Designing a nanobody against a flatworm replication factor C domain

How can a binder cover exposed hydrophobic side chains while also satisfying the charges and backbone groups around them? That is the problem posed by this site, where helices meet a loop in a replication factor C C-terminal domain-containing protein from Platyhelminthes. All structures and binding effects here are computed, with outcomes judged by scoring predicted complexes rather than by experiment.

Target, possibly a single domain: MVTSENVFKVCDEPHPMLVKQLLDECVKGQLSAAHKILRHLWTLGYSAEDILSILFRVLKNHPMEEYIKLEFLREVGLVHLRVAEGLGTHLQLAGLVARLCKVVLPGSAV

Starting nanobody: QVQLVESGGGLVQPGRSLRLSCAASGYTISDYLIAWYRQAPGKQRELVASILGNGRTYYADSVKGRFTISRDNGKNTVYLQMNSLKPEDTAVYYCNVYPRDYWGQGTQVTVSS

The predicted pose of the binder on its target:
Amino acid sequence: MVTSENVFKVCDEPHPMLVKQLLDECVKGQLSAAHKILRHLWTLGYSAEDILSILFRVLKNHPMEEYIKLEFLREVGLVHLRVAEGLGTHLQLAGLVARLCKVVLPGSAV
Amino acid sequence: QVQLVESGGGLVQPGRSLRLSCAASGYTISDYLIAWYRQAPGKQRELVASILGNGRTYYADSVKGRFTISRDNGKNTVYLQMNSLKPEDTAVYYCNVYPRDYWGQGTQVTVSS
């Protein structure tokens, strides 16, 4: 059974659940897991701009501490500007994920 | 097991300063998100200040400009410097390591003549 909802998801937009899962891993500081989800989105063919657009939308409504959410929004906004200016690569998103994780946990703390 | 111990509270006159400490044992809290909360009698616990893993800080409007959060990773300790204290700052102060599973016992701060 094909619905308009199914066609829309296949054609244009990352599934919000994958982006929510990416954000969940960032909030937990789980860099390796977050990068795996990001690579999955890349293999599905989504552009950096597509991923950022959904990330903004999901982040606004994500249940998390407001001061942490504001910091995440700041980081996402800075990368969005670079991508909008034509500096968009998947490297920018990998850097973003690392910086989001570092908001809550040290990256290589042993 | 992680233990957080707040210290440095006390009774002080308005306009004076106190420095609170949050020391961790059994766990390294270097560059983790640490937050100070306070709870006055009959009121809900409220966020006072936080220091994020990336080094940025956040302050509640009621303490901005008067309080400063900092950390000393060598001592595994986070500090809250409280200047220009007011009677409304009277509360039990708690530190917390995100994601809120680790809380200390609290330290009482009383600001009165």

Residues are numbered sequentially along each chain, not by an antibody scheme. Every change is in the nanobody, and every contact partner belongs to the target. Each variant is built from and compared with the reference, the best design so far.

1. Problem: What does L33Y/L52F/Y58L/Y98H do? Leu33 touches Tyr67, Ile68 and Val104; Leu52 meets Tyr67, Glu71 and Val103; Tyr58 rests on Tyr67; and Tyr98 covers Val27, Ile68 and Val104. Solution: The predicted effect is strongly negative, and no reliable complex emerges. Reshaping so much of the hydrophobic contact may spoil the fit, though no single change can be blamed.

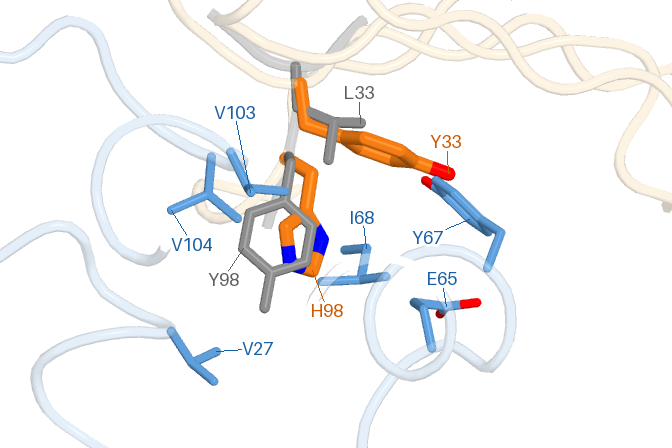
Y98H and L33Y overlaid on the reference pose near Tyr67, Ile68 and Val104, with old side chains gray, new ones orange and target residues blue. Only one of the repeated predictions is pictured each time, with dashes for its possible hydrogen bonds; the description keeps to bonds found in a majority of the models.

2. Problem: How does D31E/R56L/Y98F/R100E fare? Asp31 touches Pro106, Arg56 forms a salt bridge with Glu71 close to Arg74, Tyr98 covers Val27, Ile68 and Val104, and Arg100 grazes Glu65. Solution: The calculation heavily disfavors it and leaves its placement uncertain. Losing the salt bridge and putting an acid near Glu65 are plausible costs.

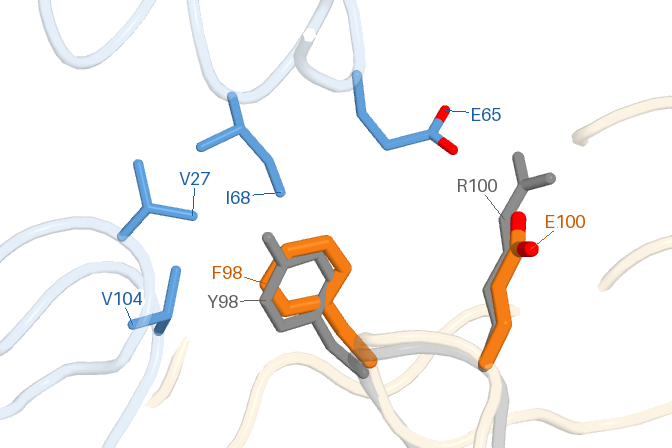
Y98F and R100E overlaid on the reference pose near Val27, Glu65, Ile68 and Val104.

3. Problem: What follows from Y32W/L33M in CDR1? Tyr32 lies against Leu105 and Pro106, while Leu33 touches Tyr67, Ile68 and Val104 and shares a backbone hydrogen bond with Val104. Solution: The variant is far inferior by the score and has no dependable binding mode. Both changes preserve hydrophobic character, and the contacts do not explain the result.

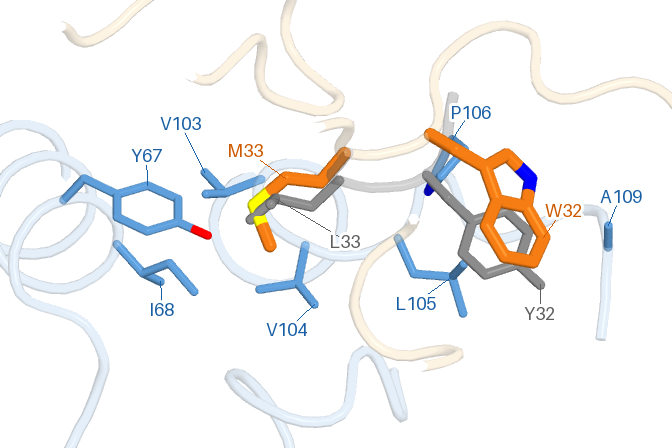
L33M and Y32W near Tyr67, Ile68, Val104, Leu105 and Pro106.

4. Problem: Where does D31K/L52F/N54S/R56S rank? Asp31 touches Pro106, and Leu52 meets Tyr67, Glu71 and Val103. In CDR2, Asn54 and Arg56 hold Glu71 by a hydrogen bond and a salt bridge. Solution: It is strongly disfavored by the calculation, with no trustworthy pose. Two short serines may leave Glu71 without adequate partners.

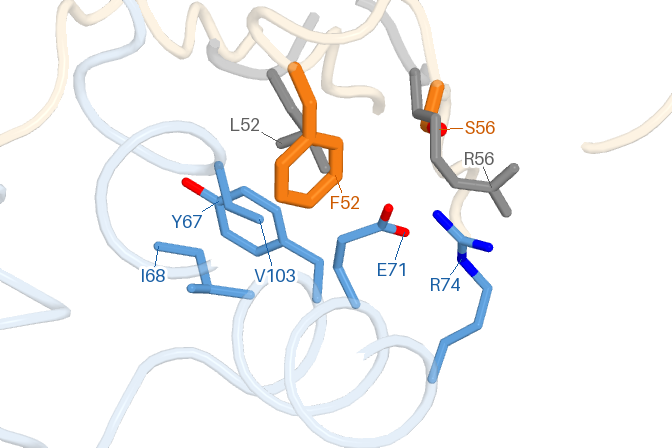
L52F and R56S near Tyr67, Glu71, Arg74 and Val103.

5. Problem: What is the effect of A35K/S50R? Ala35 just brushes Tyr67, and Ser50 sits against the same ring. Solution: The predicted effect is sharply negative, and the docking becomes uncertain. Long, charged side chains probably crowd the space that small ones leave for Tyr67.

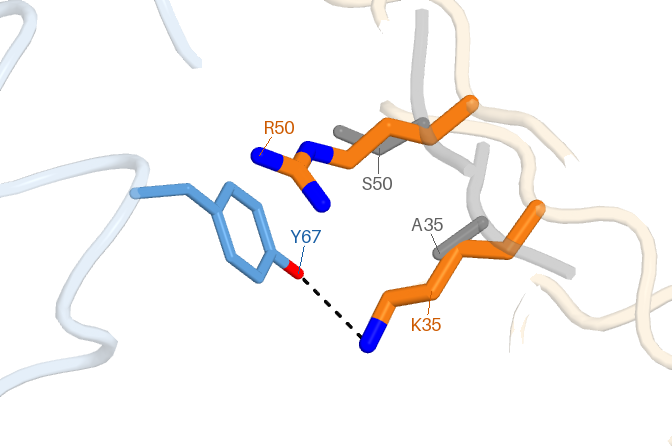
S50R and A35K beside Tyr67.

6. Problem: How does Y32W/P99H compare? Tyr32 lies against Leu105 and Pro106, while Pro99 in CDR3 has no lasting contact. Solution: This variant is far superior by the score and becomes the reference. Trp32 only skims Pro106, but His99 reaches Leu105, and Tyr58 gains contact with Glu71. Recruiting position 99 may be what helps, although the two changes are not separated.

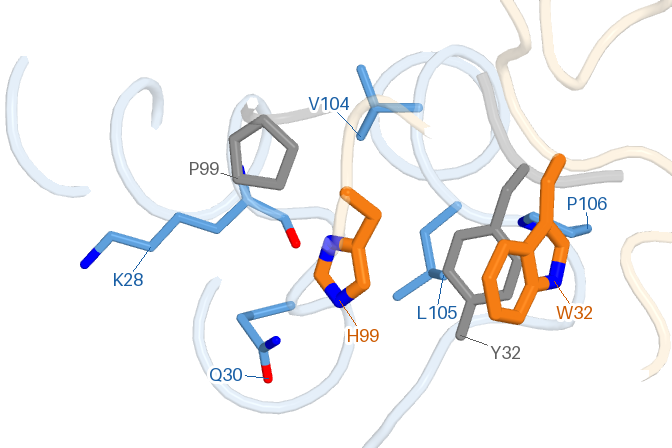
Y32W and P99H near Lys28, Val104, Leu105 and Pro106.

7. Problem: What does S30Y/L33M/T57I/Y58H do? Ser30 and Thr57 make no regular contact. Leu33 touches Tyr67, Ile68 and Val104, and Tyr58 now meets Tyr67, Leu70 and Glu71, hydrogen-bonding to the last. Solution: The calculation favors it, and all four changes are carried forward. Met33 keeps leucine's partners and adds a backbone hydrogen bond with Leu105. His58 touches only Tyr67, while Tyr30 and Ile57 stay out of contact. Elsewhere, Asp31 gains a salt bridge with Lys102, and His99 reaches Gly107 and hydrogen-bonds to the Val27 backbone. These additions may explain the gain. Trp32 and Met33, disfavored together in variant 3, evidently depend on context.

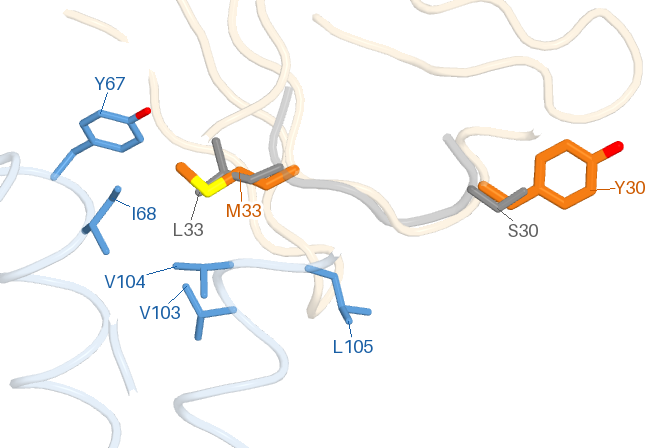
L33M and S30Y, with Tyr67, Ile68, Val104 and Leu105.

8. Problem: How does W32Y/H58Y/Y98G/H99Y fare? Trp32 touches Pro106, His58 meets Tyr67, and Tyr98 covers Ile68 and Val104. His99 bonds to the Val27 backbone and contacts Lys28, Gly107 and Ser108. Solution: The predicted effect is strongly negative. Tyr32 regains Leu105 and Tyr58 bonds to Glu71, but Gly98 scarcely reaches the target. Tyr99 shifts toward Ile68 and Val104 and bonds to the Glu65 backbone. Binder Tyr37 gains a hydrogen bond to Tyr67 and Arg100 a salt bridge with Glu65, while the Asp31–Lys102 and Met33–Leu105 links vanish. The new contacts apparently cannot repay these losses and the missing ring at 98.

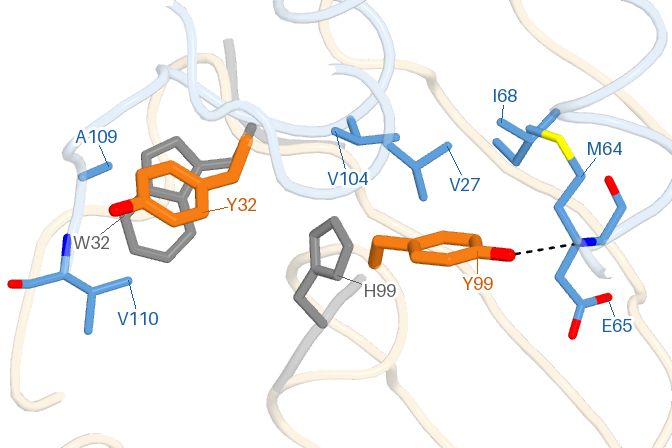
H99Y and W32Y, with Val27, Glu65, Ile68 and Val104.

9. Problem: What follows from S50K/V97Y? Ser50 sits against Tyr67, and Val97 in CDR3 against Pro106. Solution: The variant is much inferior by the score and cannot be placed reliably. Both replacements are larger, so crowding is a reasonable guess, as with Arg50 in variant 5.

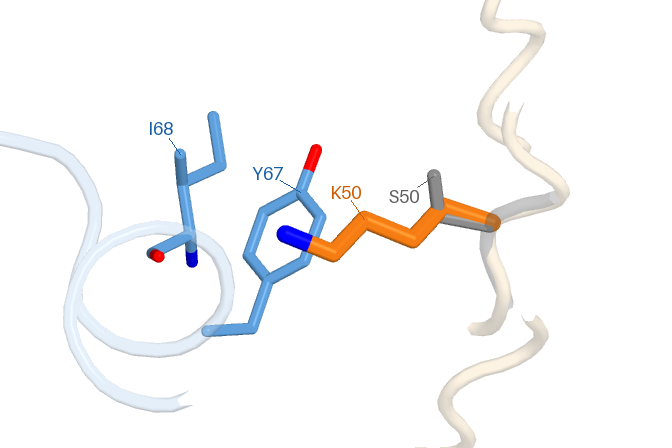
S50K overlaid on the reference pose near Tyr67 and Ile68.

10. Problem: Where does M33I/G53A/R56L/H99Q rank? Met33 covers Tyr67, Ile68 and Val104, Gly53 bonds backbone to backbone with Val103, Arg56 pairs with Glu71, and His99 bonds to the Val27 backbone. Solution: The calculation strongly disfavors it and finds no convincing complex. Leucine cannot keep the salt bridge, and even a methyl group at 53 might disturb the close backbone approach.

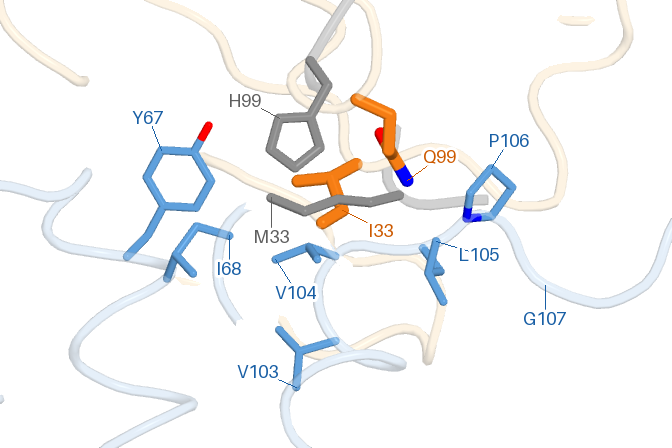
M33I and H99Q, with Tyr67, Ile68, Val104, Leu105 and Gly107.

11. Problem: What is the effect of D31Y/R56E? Asp31 pairs with Lys102. Arg56 pairs with Glu71 but also lies near the like-charged Arg74. Solution: The predicted effect is markedly negative, with the pose unresolved. Glu56 might suit Arg74, but it would face the acidic Glu71, and the two changes remove both salt bridges.

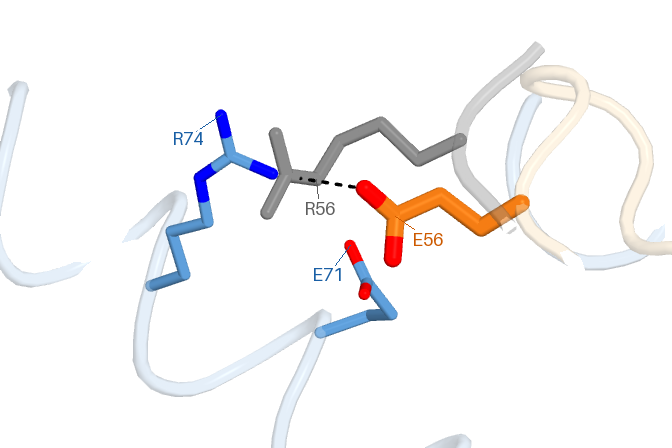
R56E beside Glu71 and Arg74.

12. Problem: How does M33Q/H99P compare? Met33 covers Tyr67, Ile68 and Val104, and His99 bonds to the Val27 backbone beside Lys28, Gly107 and Ser108. Solution: By the score it is far inferior, and no firm binding mode appears. Glutamine would bring a polar amide to a hydrophobic patch, and proline cannot donate histidine's hydrogen bond; either could matter.

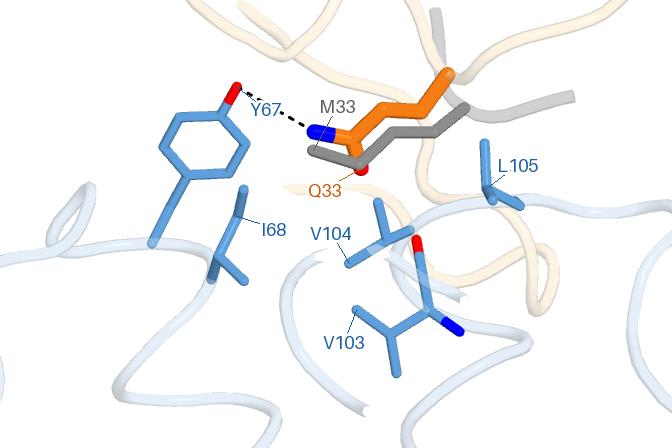
M33Q near Tyr67, Ile68, Val104 and Leu105.

13. Problem: What does G53R/R56Y do? Gly53 hydrogen-bonds to the Val103 backbone, and Arg56 lies against Glu71 and Arg74, forming a salt bridge with the former. Solution: It is heavily disfavored by the calculation, and its orientation is uncertain. Arginine at 53 probably obstructs the backbone contact instead of replacing the charge lost at 56.

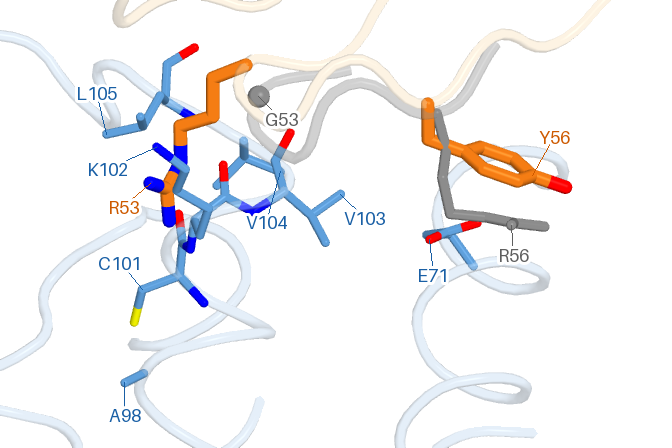
G53R and R56Y overlaid on the reference pose near Glu71, Lys102 and Val103.

14. Problem: How does N54Q/H99Y fare? Asn54 hydrogen-bonds to Glu71, and His99 sits among Val27, Lys28, Gly107 and Ser108. Solution: A large negative effect is predicted, with no credible pose. Both replacements can form hydrogen bonds, but their greater length may misplace the bonding groups.

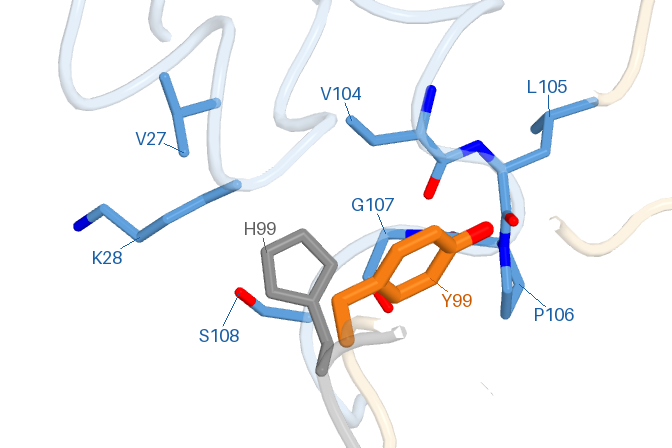
H99Y overlaid on the reference pose near Val27, Lys28, Gly107 and Ser108.

15. Problem: What follows from N54S/H99N? Asn54 again starts bonded to Glu71, and His99 to the Val27 backbone. Solution: This variant is far inferior by the score, and its docking is unreliable. Smaller polar residues do no better than the larger ones of variant 14, suggesting that precise geometry matters at one or both positions.

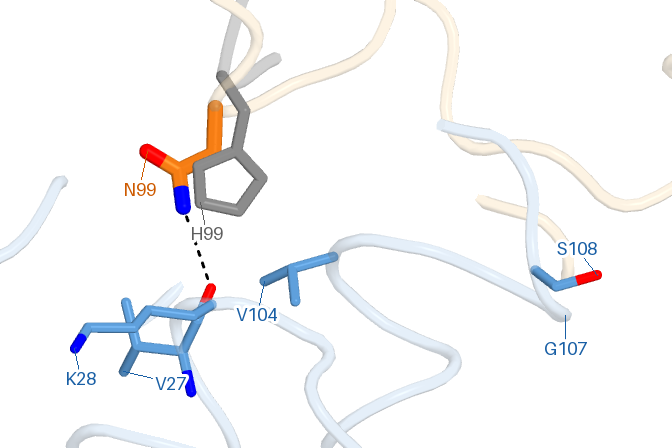
H99N near Val27, Lys28, Gly107 and Ser108.

16. Problem: Where does D31A/A35E/S50R/G53R rank? Asp31 pairs with Lys102, Ala35 and Ser50 border Tyr67, and Gly53 bonds to the Val103 backbone. Solution: The calculation strongly disfavors it and settles on no dependable complex. Removing a salt bridge while filling three small positions with charged bulk offers several possible causes.

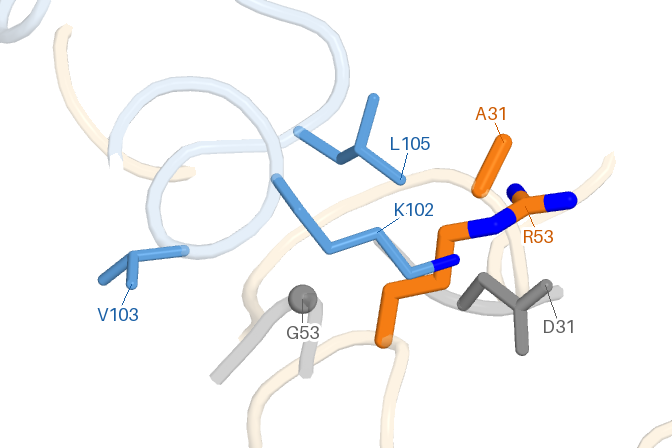
G53R and D31A overlaid on the reference pose near Lys102, Val103 and Leu105.

17. Problem: What is the effect of Y27R/H58Y? The binder's Tyr27 has no persistent contact, and His58 rests on Tyr67. Solution: The predicted effect is positive, and this variant becomes the reference. Arg27 remains out of contact, Tyr58 rests on Tyr67, and Ser50 gains a hydrogen bond to that residue. The larger ring may seat Tyr67 better, though an indirect contribution from Arg27 cannot be excluded.

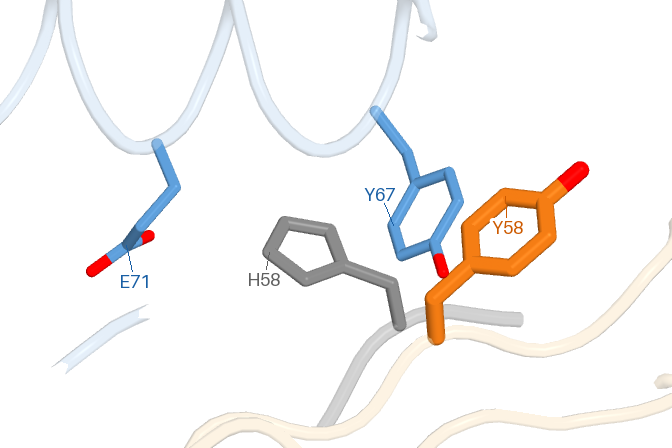
H58Y beside Tyr67 and Glu71.

Variant 17 is the best design overall, far superior to the start by the score and with a confidently predicted interface. It carries Y27R/S30Y/Y32W/L33M/T57I/P99H, with position 58 returned to tyrosine.

Final nanobody: QVQLVESGGGLVQPGRSLRLSCAASGRTIYDWMIAWYRQAPGKQRELVASILGNGRIYYADSVKGRFTISRDNGKNTVYLQMNSLKPEDTAVYYCNVYHRDYWGQGTQVTVSS

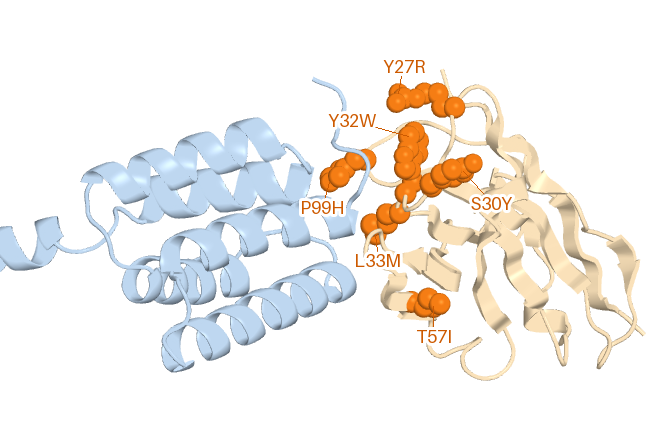
The final complex, with the target pale blue, the binder pale orange and side chains that differ from the start as orange spheres.

What does this target want from a binder? The predictions favor hydrophobic cover for its Tyr67, Ile68, Val103 and Val104, supplied by binder Met33, Leu47, Leu52, Tyr58 and Tyr98, with small residues at 35 and 50 leaving room for Tyr67. Along the target's 103–106 stretch, they favor backbone hydrogen bonds from Gly53 and Met33, with Trp32 and Val97 against Pro106. Around this center, they favor Asn54 and Arg56 facing Glu71, Asp31 facing Lys102, and His99 reaching the Val27 backbone.

The predictions disfavor variants that put charged bulk at 35, 50 or 53, remove the ring at 98, surrender the salt bridges, or replace Asn54 or His99. Because every variant combines changes, these preferences are inferred from groups, and none is established for a single residue.